Student: The target is the ferri-bacillibactin esterase BesA from Bacteroidota, possibly just one domain of it.

Target sequence: MDLLRLGHLSGELFKEIDQRYRTKAEKTILGESAAGLFVLETFFLEPELFTNYIAFDPSLWWNDHYLVRTAKANLEKNKPVEKKLWFAGSNATDIAPYTKELAAILTENKDEALKWRYADEPNEVHTSIFRATKEKALIWALNP

Starting minibinder: MRREQVEIVLDRGRSAAEIARRLARVLEELRRRRREQGVRELAIRVVERFEDERGRDVIRLRAYVFR

All structures here are computed, and every outcome is judged from those predicted interfaces, with nothing measured.

What happens when the binder takes Leu23Phe, Glu41Ile and Ile44Leu?

Tutor: That variant comes out far behind in the prediction, with no reliable placement on the target. Originally, the binder's helical Leu23 rests against target Leu138, and its strand residue Ile44 nestles among target Leu13, Ile29, Ala35 and Phe38. Reshaping both may spoil the fit, but no swap can be singled out.

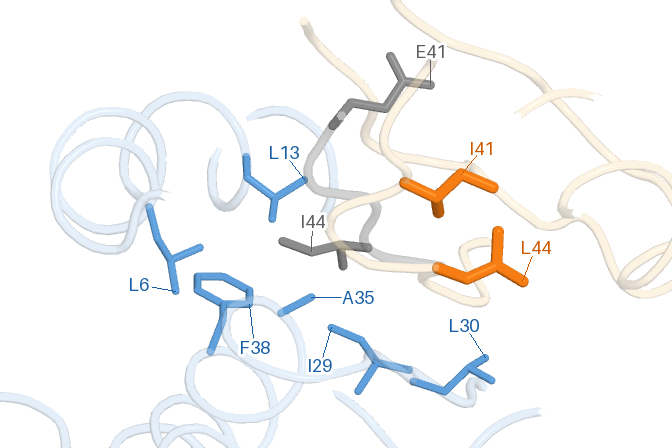
Ile44Leu and Glu41Ile overlaid on the earlier pose near target Leu13, Ile29, Ala35 and Phe38, with old side chains gray, new ones orange and target residues blue. Here and below, any dashes link polar atoms that lie close in one sampled model; the discussion ignores those that don't recur across predictions.

Student: And Leu23Arg, Glu28Gln and Glu41Ile?

Tutor: Binding is far less likely, by the model, which again cannot settle on an arrangement. Arginine would bring charge to the greasy target Leu138, and glutamine cannot keep Glu28's salt bridge to target Lys134. Glu41 has no consistent partner, but its swap appears in both variants and remains a suspect.

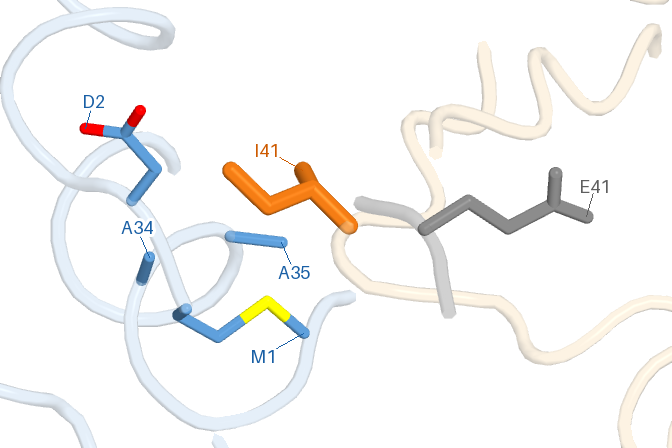
Glu41Ile overlaid on the earlier pose near target Met1, Asp2, Ala34 and Ala35.

Student: How about Leu23Met with Arg62Tyr?

Tutor: The pair falls behind in the prediction. Methionine keeps target Leu138 and also reaches Leu142. Tyrosine removes a possible repulsion with target Arg20, but gives up touching it too. Wider reach at one position evidently doesn't guarantee a better design.

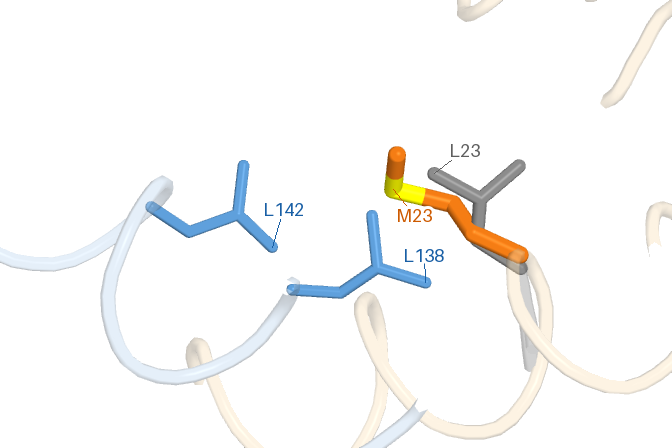
Leu23Met beside target Leu138 and Leu142.

Student: What about Ala17Ser and Arg49His?

Tutor: They come out level with the incumbent, the starting design. Serine trades alanine's contact with target Ile139 for a hydrogen bond to Asn143. His49 keeps the backbone hydrogen bond to target Glu26, which needs no particular side chain.

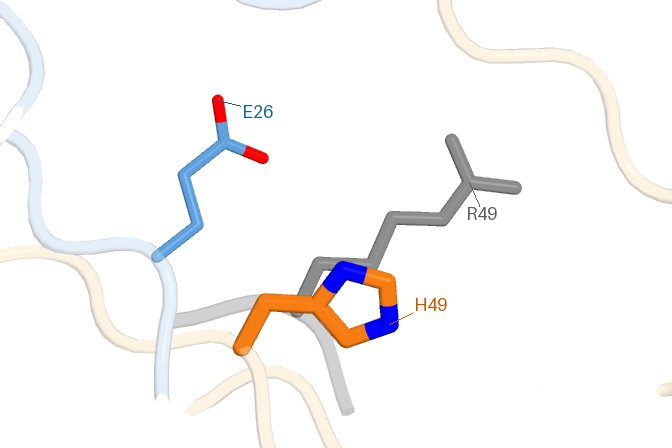
Arg49His beside target Glu26.

Student: Suppose we take Ala17Arg, Ile44Asn and Tyr64Met.

Tutor: The model rates that less likely to bind. Arg17 still meets target Ile139, but Met64 loses tyrosine's contacts with target Leu13 and Glu16. Asn44 also leaves Leu13, while hydrogen bonding to the target backbone at Leu30 and Ala35. Those bonds may not repay burying a polar group in hydrophobic surroundings.

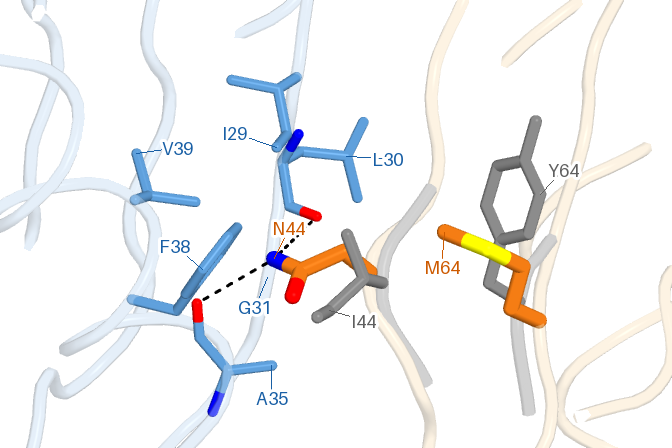
Ile44Asn and Tyr64Met near target Ile29, Leu30, Ala35 and Phe38, with the old binder overlaid on the new pose.

Student: And Ile19Val with Ile44Thr?

Tutor: This variant trails in the prediction. Either residue at binder position 19 only grazes target Leu142. Threonine keeps isoleucine's branching but is smaller and more polar, and it loses target Ala35, making it the likelier cause.

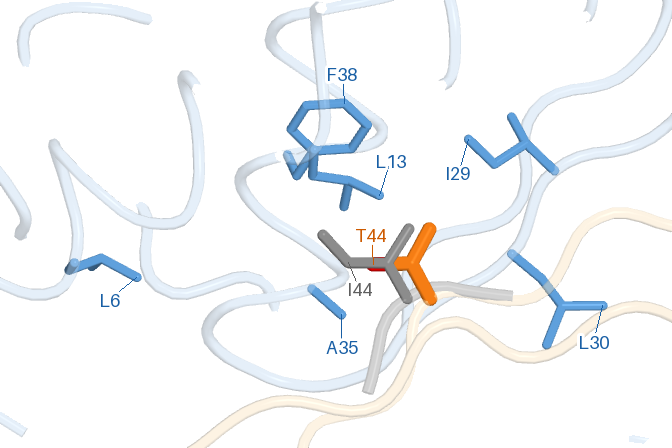
Ile44Thr among target Leu13, Ile29, Ala35 and Phe38.

Student: What do Arg31Lys and Tyr64His do?

Tutor: Predicted binding hardly changes. On the binder helix, lysine preserves arginine's salt bridge to target Glu32 and its contact with Phe130. His64 exchanges target Leu13 and Glu16 for a hydrogen bond to Tyr21.

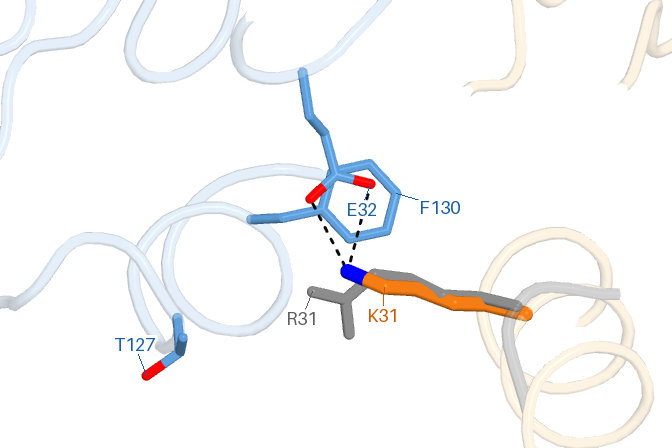
Arg31Lys beside target Glu32 and Phe130.

Student: How do Glu48Asp, Arg49Asp and Phe66Glu fare?

Tutor: They land far behind in the prediction, without a dependable docking position. Shortening Glu48 could break its salt bridge to target Arg20, Asp49 would put an acid beside target Glu26, and Glu66 replaces a ring lying against target Leu9 with a charge. Any of these might contribute.

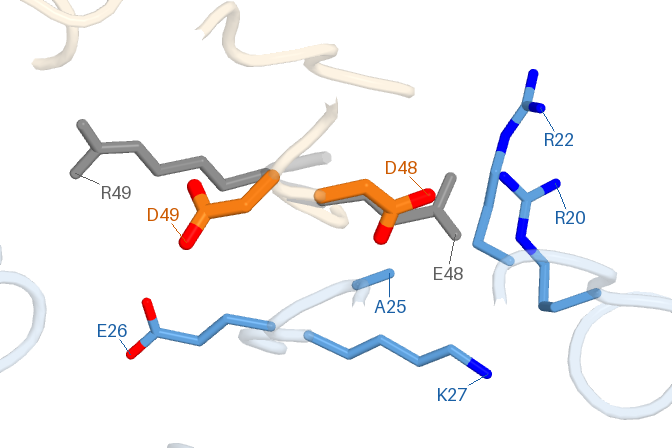
Arg49Asp and Glu48Asp overlaid on the earlier pose near target Arg20, Glu26 and Lys27.

Student: What about Phe50Leu alone?

Tutor: It comes out ahead in the prediction and becomes the incumbent. Phenylalanine, on the binder's second strand, touches target Ala25, whereas leucine meets Tyr21 and Thr23. The binder repositions: its Glu7 hydrogen bonds to target Tyr21, and its Arg49 switches backbone partner from target Glu26 to Lys24. The smaller side chain may let this end of the strand settle better.

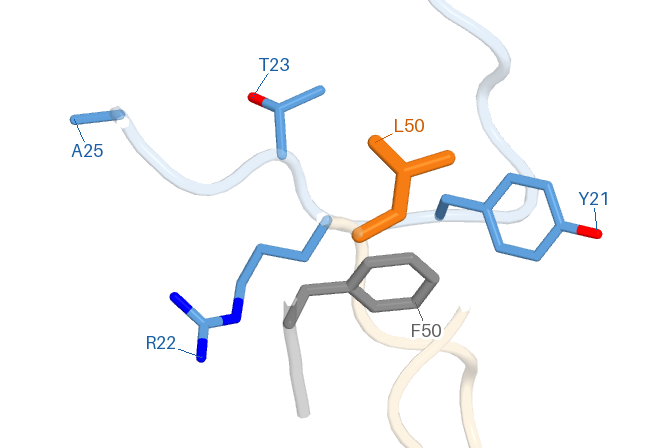
Phe50Leu near target Tyr21, Thr23 and Ala25.

Student: And adding Gln5Arg and Arg45Tyr?

Tutor: Binding becomes more likely, by the model, so both join the incumbent. Binder position 5, previously unengaged, now forms a salt bridge with target Glu16. Tyr45 gives up arginine's salt bridge to target Glu32 but keeps the backbone bond and side-chain contact with Leu30, a hydrophobic neighbor that plausibly suits a ring. Binder Arg49 also regains its backbone bond to target Glu26. The two swaps' contributions can't be separated.

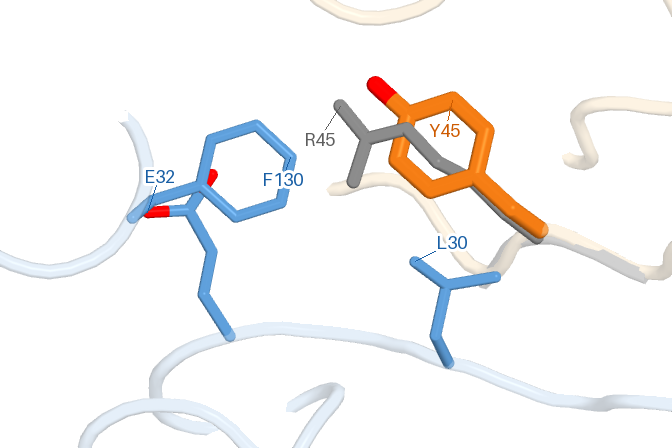
Arg45Tyr near target Leu30, Glu32 and Phe130.

Student: What does Glu53Ser change?

Tutor: The prediction is essentially a tie, and the incumbent stays. This binder loop position only brushes target Arg20 with either side chain, so its charge seems to matter little.

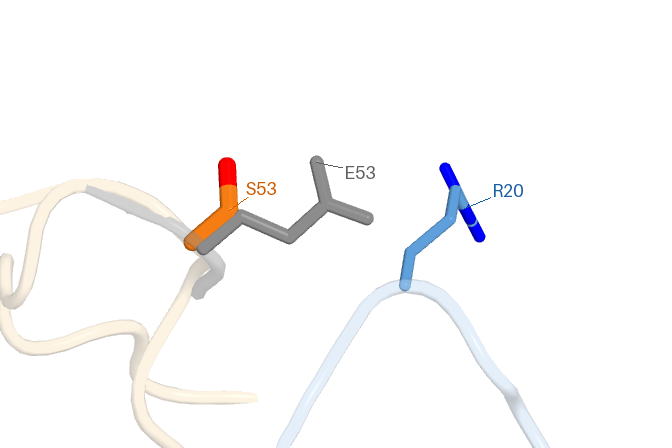
Glu53Ser near target Arg20.

Student: How about Ile19Arg, Glu48Arg and Tyr64Phe?

Tutor: That set comes out behind in the prediction. Arg19 abandons the contact isoleucine now makes with target Leu142. Arg48 adds target Tyr21 but places a positive charge beside Lys27, where glutamate seems better matched. Phe64 keeps target Leu13, while binder Arg5 loses its salt bridge.

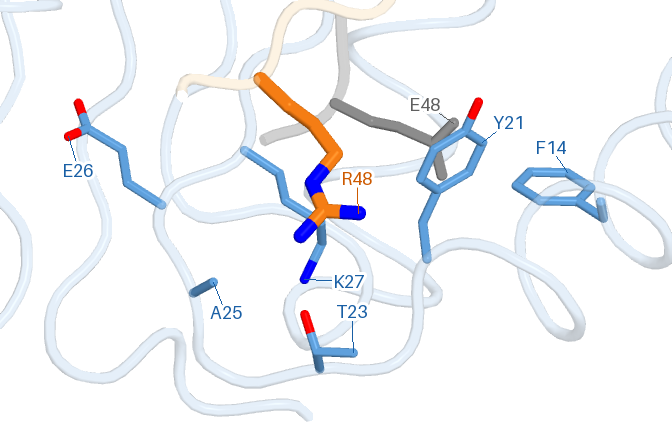
Glu48Arg near target Tyr21 and Lys27.

Student: And Arg31Gly with Arg49Leu?

Tutor: The model finds binding about as likely as before, so neither is kept. Glycine drops target Glu32 and Phe130. Leu49 loses a salt bridge to target Glu26 but also a possible repulsion with Lys24, and retains backbone bonds to both. Neither arginine appears essential, though opposing effects could cancel.

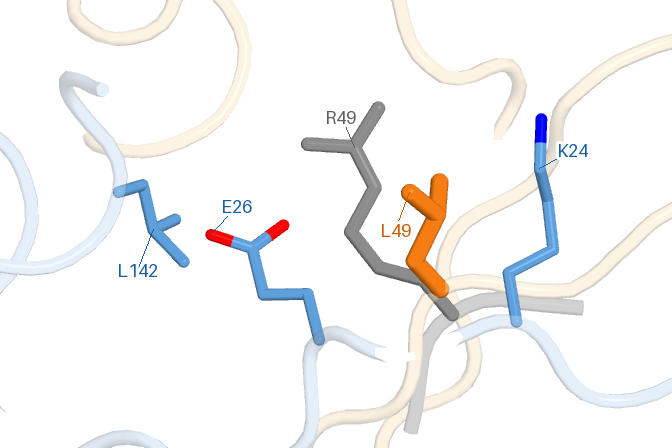
Arg49Leu beside target Lys24 and Glu26.

Student: What comes of Ala20Leu and Glu51Asp?

Tutor: They make binding less likely, by the model. Leu20 adds target Leu142 to alanine's Leu138 and Ile139, but binder Ala16 loses target Leu142 and Asn143, perhaps because the extra bulk props the helix away. The shorter Asp51 loses glutamate's salt bridge and backbone bond to target Arg22, which could equally explain it.

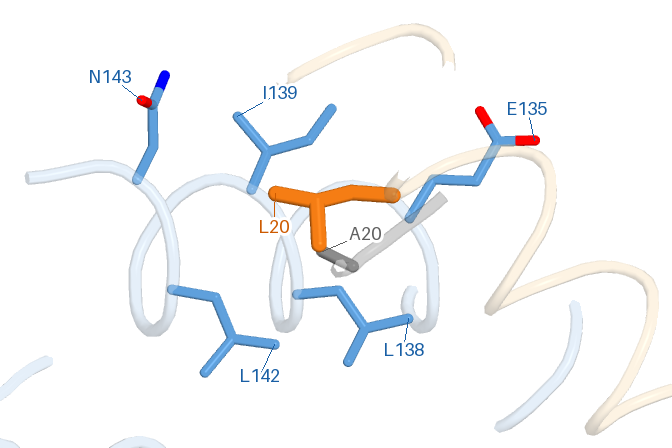
Ala20Leu among target Leu138, Ile139 and Leu142.

Student: Then Arg21Tyr and Ile44Gly?

Tutor: The prediction puts them behind the incumbent. Tyr21 keeps target Glu135 and adds Ile139. Glycine, however, vacates the space isoleucine fills among target Leu9, Ile29, Ala35 and Phe38, and that cavity probably costs more than the ring gains.

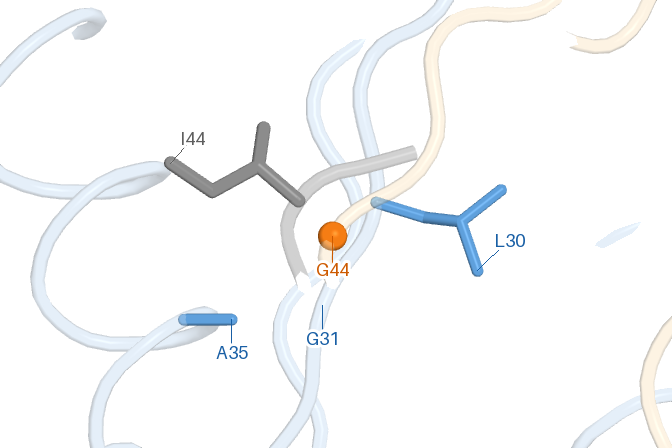
Ile44Gly near target Leu30, Gly31 and Ala35, with the old binder overlaid on the new pose.

Student: What about Leu23Gly with Ile44Phe?

Tutor: This variant is far less likely to bind, by the model. Gly23 scarcely reaches target Leu138, and glycine tends to destabilize helices. Phe44 gains target Leu13 but loses Ala35. Binder Leu27 also leaves target Phe130 and Lys134, so a loosened helix, a crowded pocket or both could be responsible.

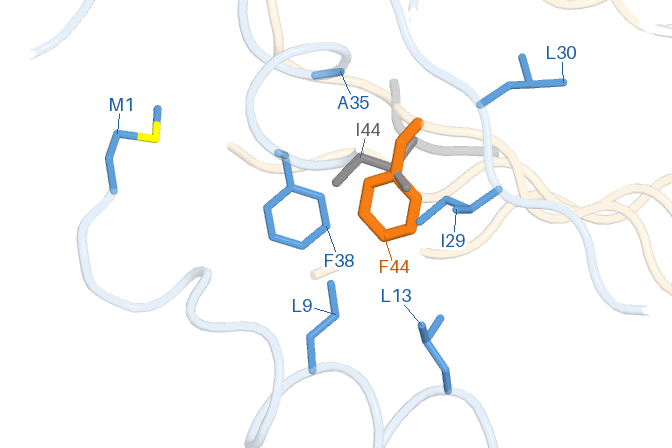
Ile44Phe among target Leu9, Leu13, Ile29 and Phe38.

Student: And Val46Asn by itself?

Tutor: It slips behind in the prediction. Valine sits against target Leu13 and Phe50, while asparagine only skims Thr28 and Phe50. Binder Arg5's salt bridge disappears too. As a lone swap, it suggests this position needs a hydrophobic side chain suited to a strand.

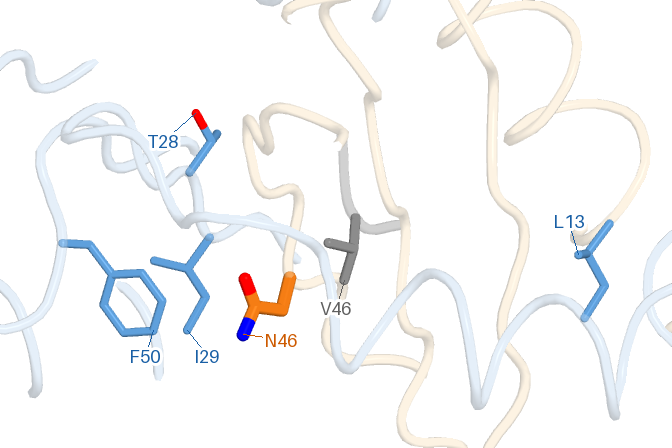
Val46Asn near target Leu13, Thr28, Ile29 and Phe50.

Student: How do Leu23Ile, Ala24Asn and Arg31Met do?

Tutor: Together they come out ahead in the prediction and form the new incumbent. Ile23 keeps target Leu138. Asn24 retains alanine's contacts with target Lys134 and Glu135 and adds a hydrogen bond to Lys134. Met31 gives up the salt bridge to target Glu32 and lies against Phe130 and Arg131, where being uncharged may help. Binder Tyr45 also reaches target Phe130, although Arg5 loses its salt bridge. The gain belongs to the set.

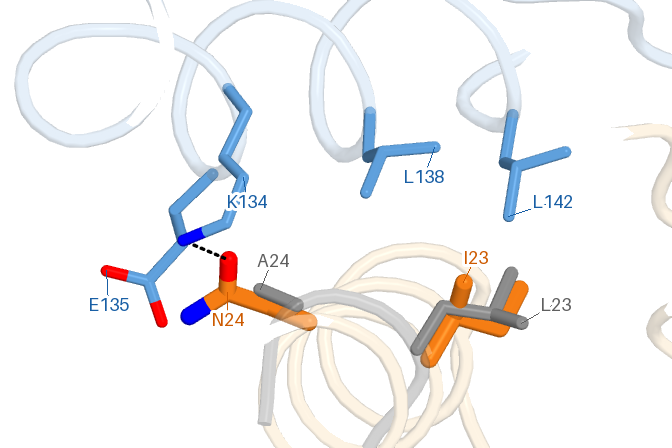
Ala24Asn and Leu23Ile near target Lys134, Glu135 and Leu138.

Student: And Leu42Pro?

Tutor: The model makes it less likely to bind. Proline keeps target Glu32 and Ala35 but loses Ala34, and the binder moves, with its Val46 leaving target Ile29. Proline's rigid ring and missing backbone NH probably disturb the strand.

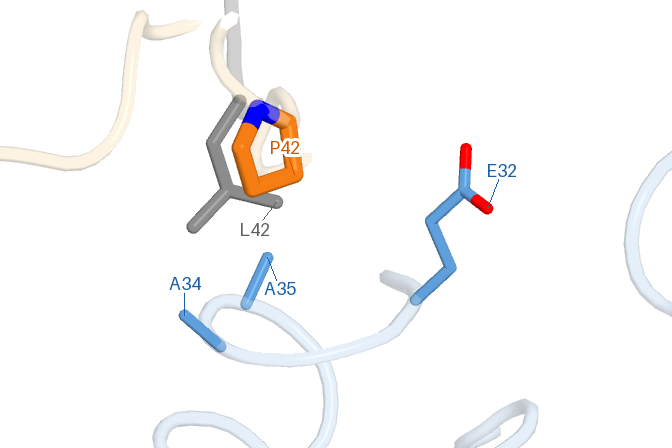
Leu42Pro near target Glu32, Ala34 and Ala35, with the old binder overlaid on the new pose.

Student: Which design is best overall?

Tutor: The incumbent carrying Gln5Arg, Leu23Ile, Ala24Asn, Arg31Met, Arg45Tyr and Phe50Leu. It comes out far ahead of the start in the prediction, with a confidently modelled interface.

Its sequence is: MRRERVEIVLDRGRSAAEIARRINRVLEELMRRRREQGVRELAIYVVERLEDERGRDVIRLRAYVFR

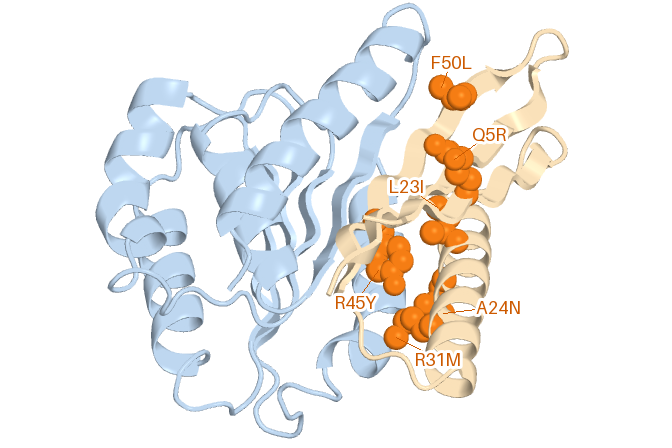
The whole final complex, with the target pale blue, the binder pale orange and side chains that differ from the start as orange spheres.

Student: So what does this target want from a binder?

Tutor: The predictions favor a strand pairing with the target's, through backbone bonds from binder positions 45, 47 and 49 to target Leu30, Thr28 and Glu26. That strand does best with hydrophobic Leu42, Ile44 and Val46, with Ile44 filling the pocket of target Leu9, Leu13, Ile29, Ala35 and Phe38. Every variant replacing Ile44 falls behind, though always alongside other swaps. Leucine beats phenylalanine at binder position 50, despite having no consistent contact in the best design. On the neighboring strand, binder Tyr64 and Phe66 cover target Leu13 and Leu9.

For the binder helix, the predictions favor small residues at 16, 17 and 20 and an aliphatic one at 23, facing target Leu138, Ile139 and Leu142. Polar Asn24 and acidic Glu28 complement target Lys134, while Met31 joins the strand's Tyr45 against target Phe130.

They argue against polar residues at binder positions 44 and 46, glycine or a bulky ring at 44, and proline at 42. Individual salt bridges often appear dispensable, so preserve the strand pairing and hydrophobic fit first.